# Tuning a nanobody against a nucleotidyltransferase

Target, a nucleotidyltransferase from Pseudomonadota: MALRVPQDKLKKLCRRYHIRKLAVFGSAARGELGPRSDVDLMVEFEPNRAPSLWDAPAVDKAFSALFGNRPVDLVPPEVMRNPYRRRTIARDLKVLYEAK

Starting nanobody (numbered sequentially, not by an antibody scheme): EVQLQASGGGLVQAGGSLRLSCAASGSSIYYYIMAWYRQSPGKERELVAKSLWWGTGYADSVKGRFTISNDAAKNTVDLQMNSLKPEDTAVYYCNAVRLRAGRGSDGEDNVWGQGTQVTVSS

Folding the sequences together gives this model.
């Protein structure tokens, strides 16, 4: 299934949570989504502008809604410190939003 | 599914320090809200500290004395406990809760490690 998201909603959500860069990887980036497949999102917040820990469920829900209520996992670029994950993630990574 | 192993407990004098470590296997800690809880005899288990990759939180009784930290390379979550008091004596438990718990997942959403005893002598 091809990955398509409402661009206006994507931009508003990223600005709301001070996201500098948002990318998708994994099966969603490869167009291999099944009906219940998760969406893997790599998130970079603007420095010192990340939401509070208490807002984390709301952030997760908002991105889930953007992707048709699919489950989403929000992870930092630091997941690429594992060499085996780095090669796989870098190969599939597709940037959806980048500020400025 | 994630599995947790807590370690680092022991006996320490009041005013001393101790470092607890929670090793995770089966999944990356960055997918979870990681937490340390503690339980003294006859009391309810209470939150000590929690961590998500973009933020941390502490119980008021430990703020300024305890620090939670993640190590992505080792896949561990540590609790550095400084200025220990006898009141900190408890069994300490590591906990992991999937951020998206209850949405579209059939796997384990809330996982506990075995406890590690911390005893602070006066």
């Amino acid at each position: 299934m091809a990955l398509r998201v409402p661009q206006d909603k994507l931009k508003k959500l990223c600005r709301r949570y001070h996201i500098r860069k948002l990318a998708v990887f994994g099966s969603a980036a490869r167009g291999e989504l099944g009906p219940r497949s998760d969406v893997d999102l790599m998130v970079e917040f603007e420095p010192n502008r990340a939401p509070s820990l208490w807002d984390a469920p709301a952030v997760d829900k908002a991105f889930s809604a953007l992707f048709g209520n699919r489950p989403v996992d929000l992870v930092p670029p630091e997941v690429m410190r594992n060499p085996y994950r780095r090669r796989t993630i870098a190969r599939d990574l597709k940037v959806l939003y980048e500020a400025k | 599914e994630v599995q947790l192993q807590a370690s680092g407990g022991g006996l320490v004098q009041a005013g001393g320090s101790l470092r607890l470590s929670c090793a995770a296997s089966g999944s990356s800690i960055y997918y979870y809200i990681m937490a340390w809880y503690r339980q003294s005899p006859g009391k309810e288990r209470e939150l000590v500290a929690k961590s998500l990759w973009w933020g941390t939180g502490y119980a008021d009784s430990v703020k300024g004395r305890f620090t939670i930290s993640n190590d992505a390379a080792k896949n561990t979550v540590d609790l550095q406990m400084n200025s220990l008091k006898p009141e900190d004596t408890a069994v300490y438990y590591c906990n992991a809760v999937r951020l998206r718990a209850g949405r579209g997942s059939d796997g384990e959403d809330n996982v506990w490690g075995q406890g590690t005893q911390v005893t602070v002598s006066s």

All structures and binding effects here are computed, not measured.

## Y30D, G57P and R98L

Are Y30D, G57P and R98L deleterious to binding, relative to the starting design, our first reference?

Result: Yes, severely, by prediction. The variant cannot be placed reliably. In the reference, binder Y30 rests on target P76, E78 and V79, and binder R98 forms a salt bridge with target D73. Leucine cannot pair charges, and proline may strain CDR2.

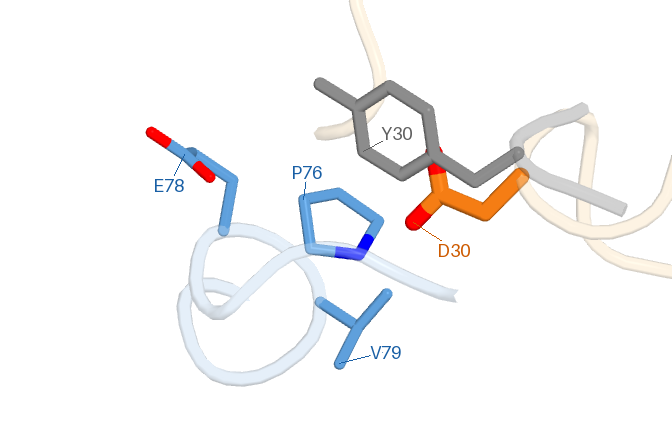
Y30D overlaid on the reference pose near target P76, E78 and V79, with the old side chain gray, the new orange and target residues blue. Each close-up shows one of several predicted models, with close polar atoms joined by dashes; a bond that most other predictions lack is treated as absent in the text.

## Y30F, K50Y and G104N

Imagine changing only Y30F, K50Y and G104N. How would affinity compare?

Result: Predicted affinity is lower. Binder F30 keeps the tyrosine's partners, Y50 still meets target L53, and N104 finds no lasting partner. These contacts leave the drop unexplained.

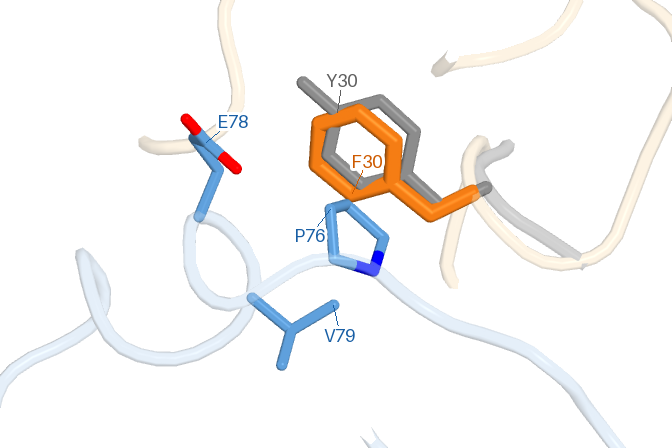
Y30F beside target P76, E78 and V79.

## Y30H and R100Y

Tighter or looser binding after Y30H and R100Y?

Result: Much looser, as modelled. No dependable pose emerges. Tyrosine cannot reproduce binder R100's salt bridges to target D38 and D73, a plausible cost, though the more polar histidine may also contribute.

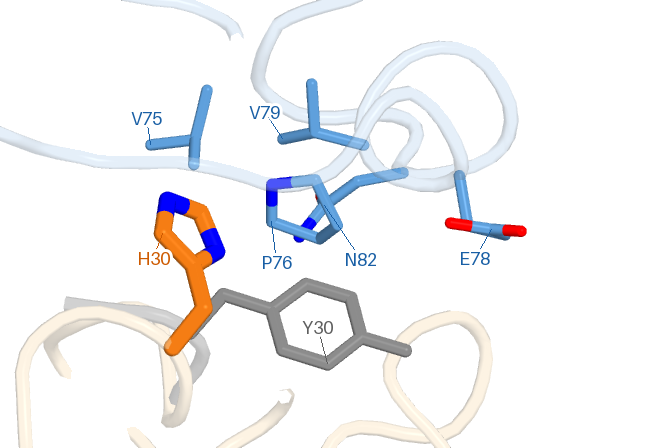
Y30H beside target V75, P76, E78 and V79.

## R98Y, L99N and R103Y

Which binds more strongly, the reference or a variant with R98Y, L99N and R103Y?

Result: The reference, by a wide predicted margin. The variant's placement is uncertain. The replaced CDR3 residues supplied a salt bridge to target D73, packing against A56 and D60, and a hydrogen bond to S64. Any of these could matter.

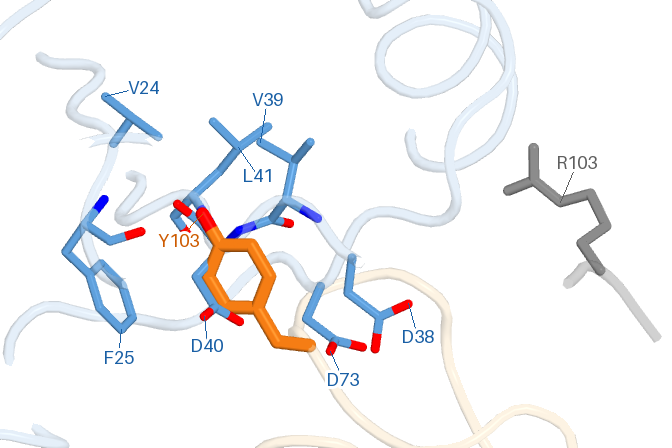
R103Y overlaid on the reference pose, with target D38, D40 and D73.

## Y30D, L52Y and R103G

How would you summarise the consequence of Y30D, L52Y and R103G?

Result: Reduced predicted binding. Binder D30 retains only target P76, and G103 cannot bond to target S64. Binder Y52 adds target A56, but binder W54 loses its hydrogen bond to the target P51 backbone, suggesting that the larger neighbour shifts CDR2.

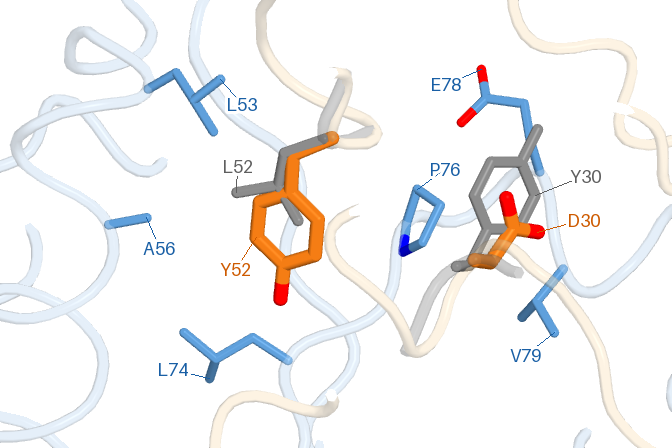
Y30D and L52Y among target L53, A56, P76, E78 and V79.

## Y30D and W54Y

A basic question: what do Y30D and W54Y do to affinity?

Result: They reduce it in the prediction. Binder D30 again keeps only target P76. Binder Y54 holds target F45, P51 and A56 but loses A50, L74 and the P51 backbone bond. Tyrosine probably underfills this hollow, and it lacks tryptophan's ring NH.

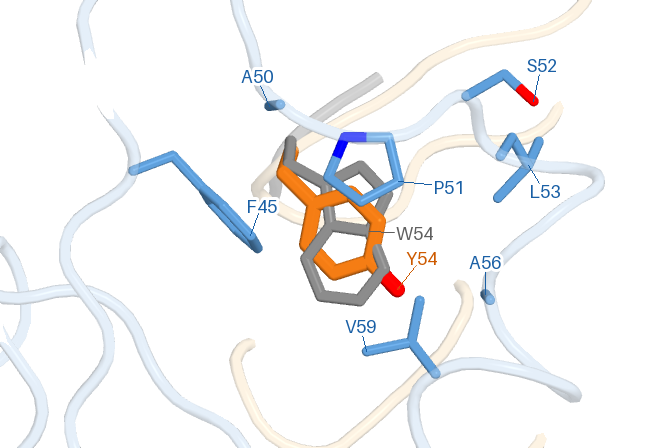
W54Y amid target F45, A50, P51 and A56.

## W53Y and R103G

Do W53Y and R103G harm binding?

Result: Yes, they are computed to be deleterious. Binder Y53 still touches target V43, F45 and P76, but gives up V75 and L74, including the L74 backbone hydrogen bond. The smaller ring seems a poorer fit, although losing binder R103's bond to target S64 may share the blame.

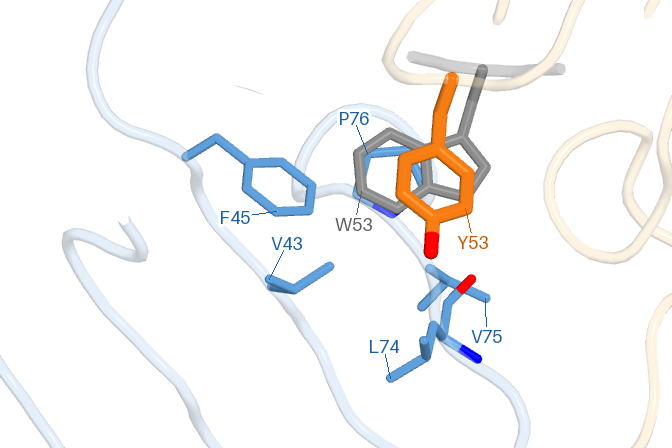
W53Y amid target V43, F45, L74, V75 and P76.

## Y31I and L99F

Picture the reference with only Y31I and L99F. How would its affinity compare?

Result: Lower affinity is expected. Binder I31 keeps target D73 but loses V75, while binder F99 trades target A56 and D60 for P57. The rigid ring may be too bulky for the leucine's place against this helix.

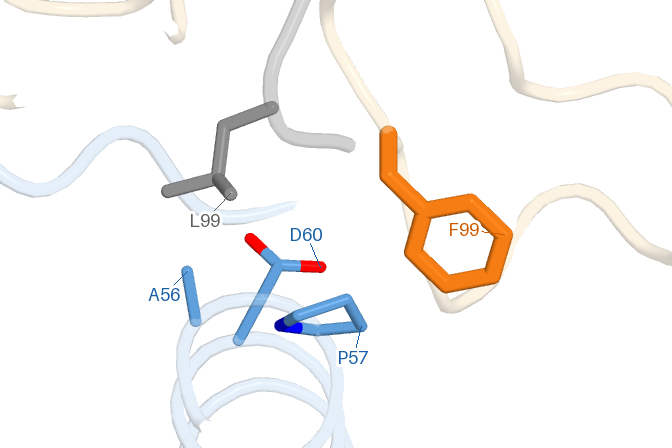
L99F beside target A56, P57 and D60.

## L52P and R98Y

Is binding tighter or looser with L52P and R98Y?

Result: Far looser, by prediction. The model settles on no trustworthy arrangement. Proline could distort CDR2 where binder L52 meets target L53, and tyrosine removes the charge paired with target D73.

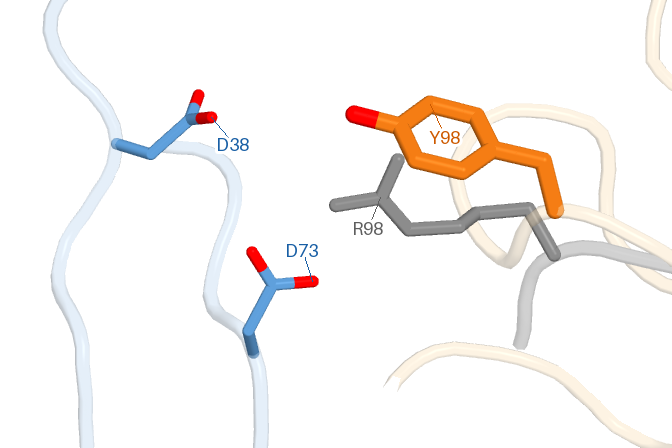
R98Y overlaid on the reference pose near target D38 and D73.

## Y30W and G55A

How do Y30W and G55A rank against the reference?

Result: The variant is predicted to bind more strongly and becomes the reference. Binder W30 covers target P76 and V79 but leaves E78. Binder G55 only grazed target L53, whereas alanine's methyl nestles against both S52 and L53. It may fill a small gap, though neither mutation is tested alone.

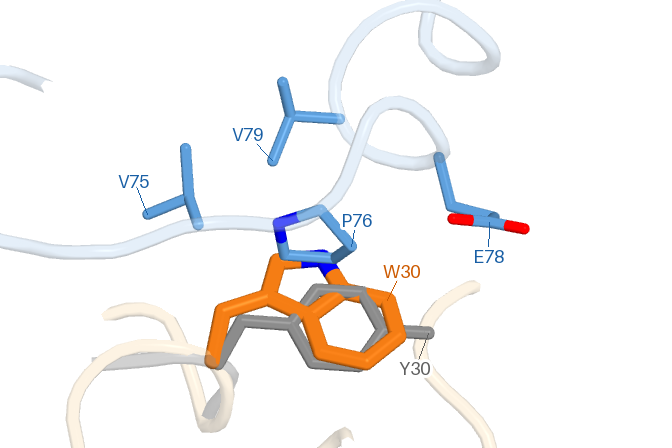
Y30W beside target V75, P76, E78 and V79.

## W30T, Y31R and L99V

In sum, what follows from W30T, Y31R and L99V?

Result: Enhanced predicted binding, so all three are carried forward. Binder T30 leaves target P76 and V79 to touch V75 and hydrogen-bond to D73. Binder R31 forms salt bridges with target D38 and D73, while binder R98 and R100 lose theirs. Binder V99 keeps the leucine's partners. CDR1 thus takes over the acidic patch, perhaps with better geometry than CDR3 offered.

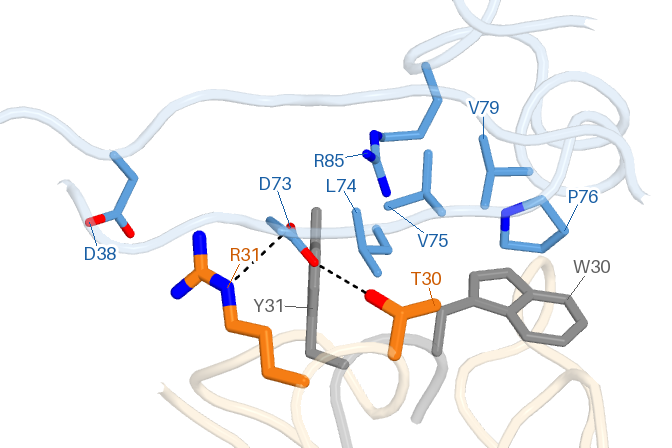
W30T and Y31R near target D38, D73 and V75.

## K50F, S51G and T56K

Simply put, what do K50F, S51G and T56K do to affinity?

Result: They sharply reduce the computed affinity. Binder F50 still touches target L53, G51 still brushes it, and K56 drifts away. Such small changes do not explain the loss, though glycine might loosen the support for CDR2.

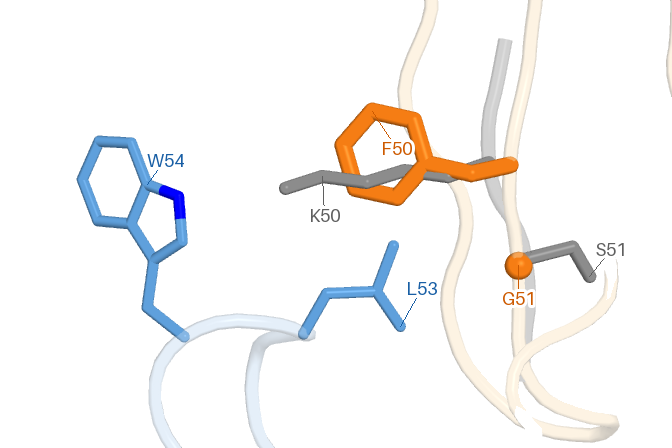
K50F and S51G near target L53 and W54.

## L52G and G57A

Are L52G and G57A detrimental?

Result: Yes, strongly so in the prediction. The binder's position becomes uncertain. Its L52 now lies against target L53 and A56, and glycine would remove that hydrophobic cover. Alanine at binder position 57 might also restrict the loop.

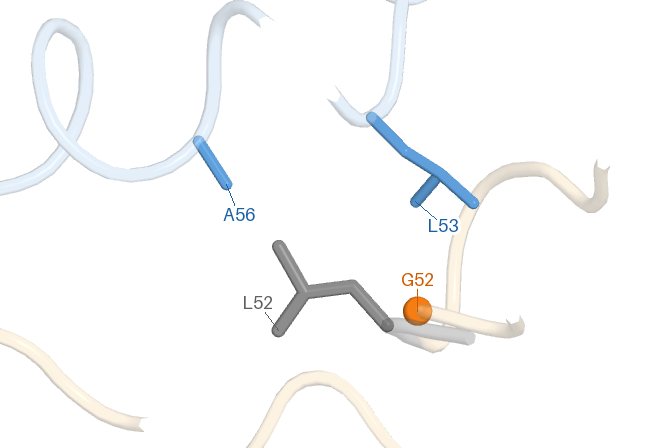
L52G beside target L53 and A56.

## T30P and L52H

Suppose the binder differs only by T30P and L52H. Where would its affinity stand?

Result: Far below the reference, as modelled. No convincing complex forms. Proline lacks the hydroxyl that binder T30 offers target D73, and polar histidine probably suits target L53 and A56 poorly.

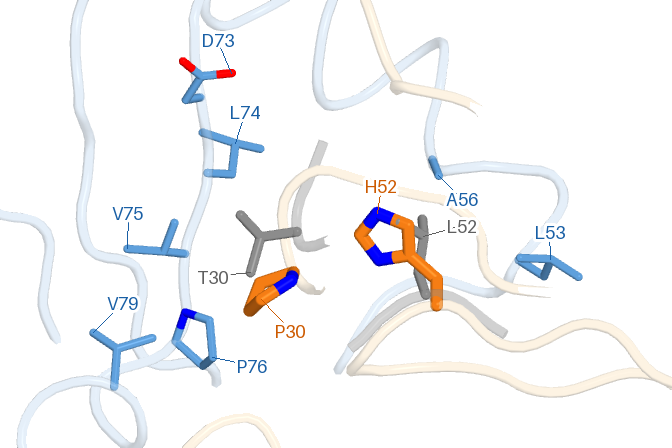
T30P and L52H near target L53, A56, D73 and V75.

## T30V and K50H

Do T30V and K50H tighten or loosen binding?

Result: They are predicted to loosen it. Valine resembles threonine without its hydroxyl, and binder V30 abandons target D73 and V75 for P76. Binder H50 still meets target L53. The missing hydrogen bond is a likely cause, but it is not isolated.

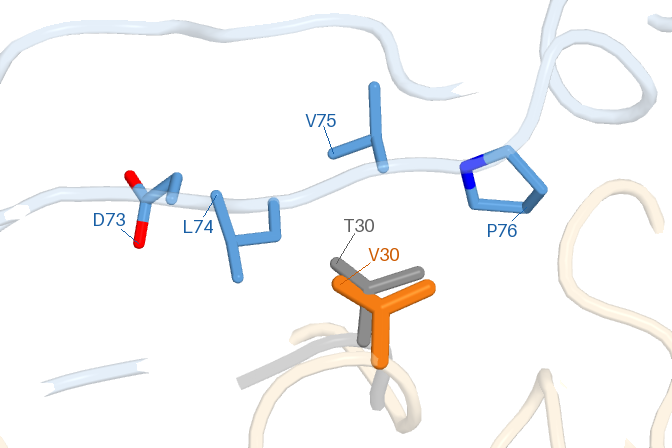
T30V beside target D73, V75 and P76.

## L52I and R100N

Which ranks higher, the reference or the variant with L52I and R100N?

Result: The variant has stronger predicted binding and takes over as the reference. Binder I52 keeps target L53 and A56, with its branch closer to the backbone. Binder R100 only skimmed target D60, whereas the shorter asparagine sits against it and forms a hydrogen bond.

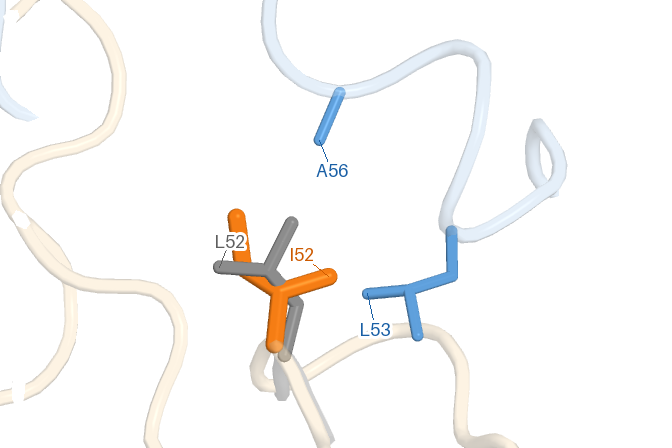
L52I beside target L53 and A56.

## N100R and E108P

What is the overall effect of N100R and E108P?

Result: Essentially unaltered predicted binding, so the reference stays. Restoring arginine sacrifices the hydrogen bond to target D60, and binder position 108 has no steady partner either way. Unless proline compensates, that bond is worth little, which suggests L52I contributed to the preceding gain.

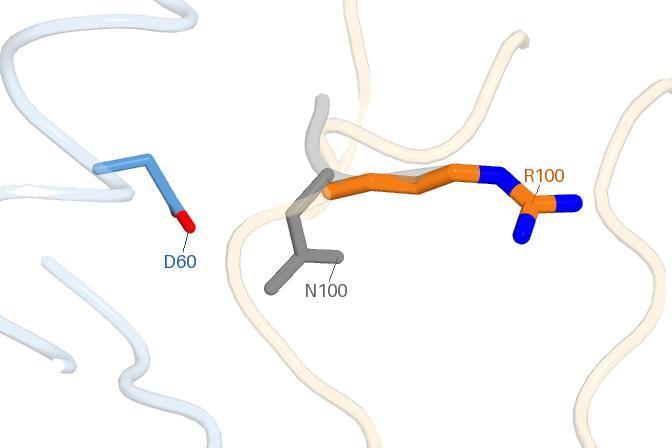
N100R beside target D60.

## A55L and R103N

Forgive the plain question, but how do A55L and R103N affect affinity?

Result: Predicted affinity falls steeply. The variant has no reliable pose. Leucine may crowd target S52 and L53 where alanine fits, and asparagine may be too short to replace binder R103 at target S64.

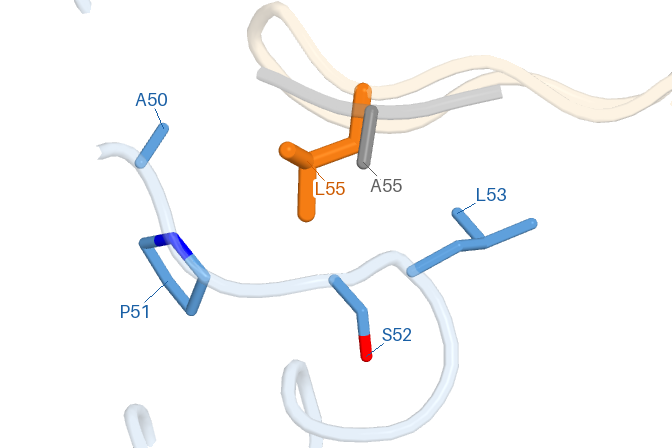
A55L beside target A50, P51, S52 and L53.

## A55Y and G104D

Are A55Y and G104D deleterious?

Result: Yes, heavily, by prediction. Binder Y55 still touches target S52 and L53, and D104 has no stable partner, so the contacts show no clear cause. Crowding at binder position 55 would fit the leucine variant too, but the added charge could also matter.

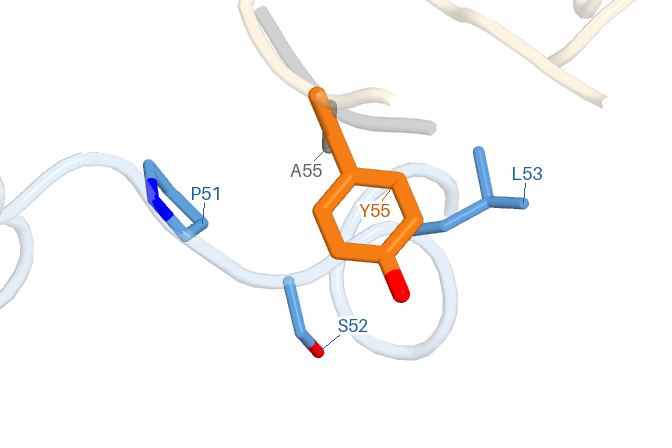
A55Y beside target P51, S52 and L53.

## What this target wants

The best design carries Y30T, Y31R, L52I, G55A, L99V and R100N. It is predicted to bind far better than the start, with a confidently modelled interface.

Final sequence: EVQLQASGGGLVQAGGSLRLSCAASGSSITRYIMAWYRQSPGKERELVAKSIWWATGYADSVKGRFTISNDAAKNTVDLQMNSLKPEDTAVYYCNAVRVNAGRGSDGEDNVWGQGTQVTVSS

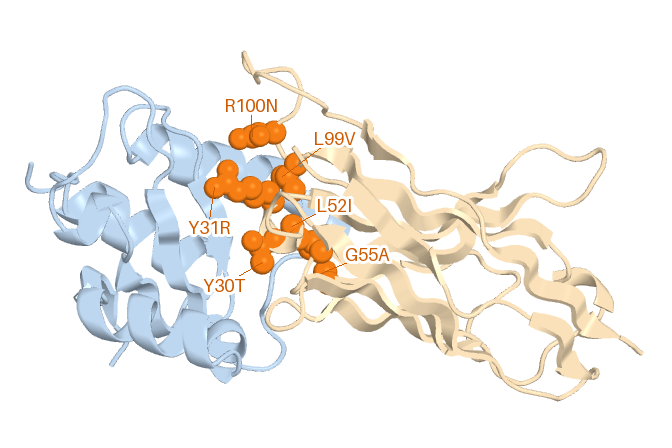
The final complex, with the target pale blue, the binder pale orange and side chains that differ from the start as orange spheres.

The predictions favor a hydrophobic CDR2 core. Binder W53 lies against target V43, F45 and L74 to P76, and binder W54 against target F45, A50, P51, A56, V59 and L74. Both tryptophans also hydrogen-bond to the target backbone. Around target L53, the favored binder residues are an aliphatic I52, a small A55 and the original K50.

In CDR1, the predictions favor a hydroxyl at position 30 for target D73 and an arginine at 31 for target D38 and D73. In CDR3, they favor a compact aliphatic residue at 99 beside target D60 and a retained R103 reaching target S64. Position 100 accepts asparagine or arginine once R31 is present.

They disfavor tyrosine in place of either tryptophan, bulk at binder position 55, aspartate or proline at 30, and glycine, proline or rings at 52. Removing arginines that engage the acidic patch, with no replacement, also fares poorly. Because every variant combines mutations, each of these preferences is an inference.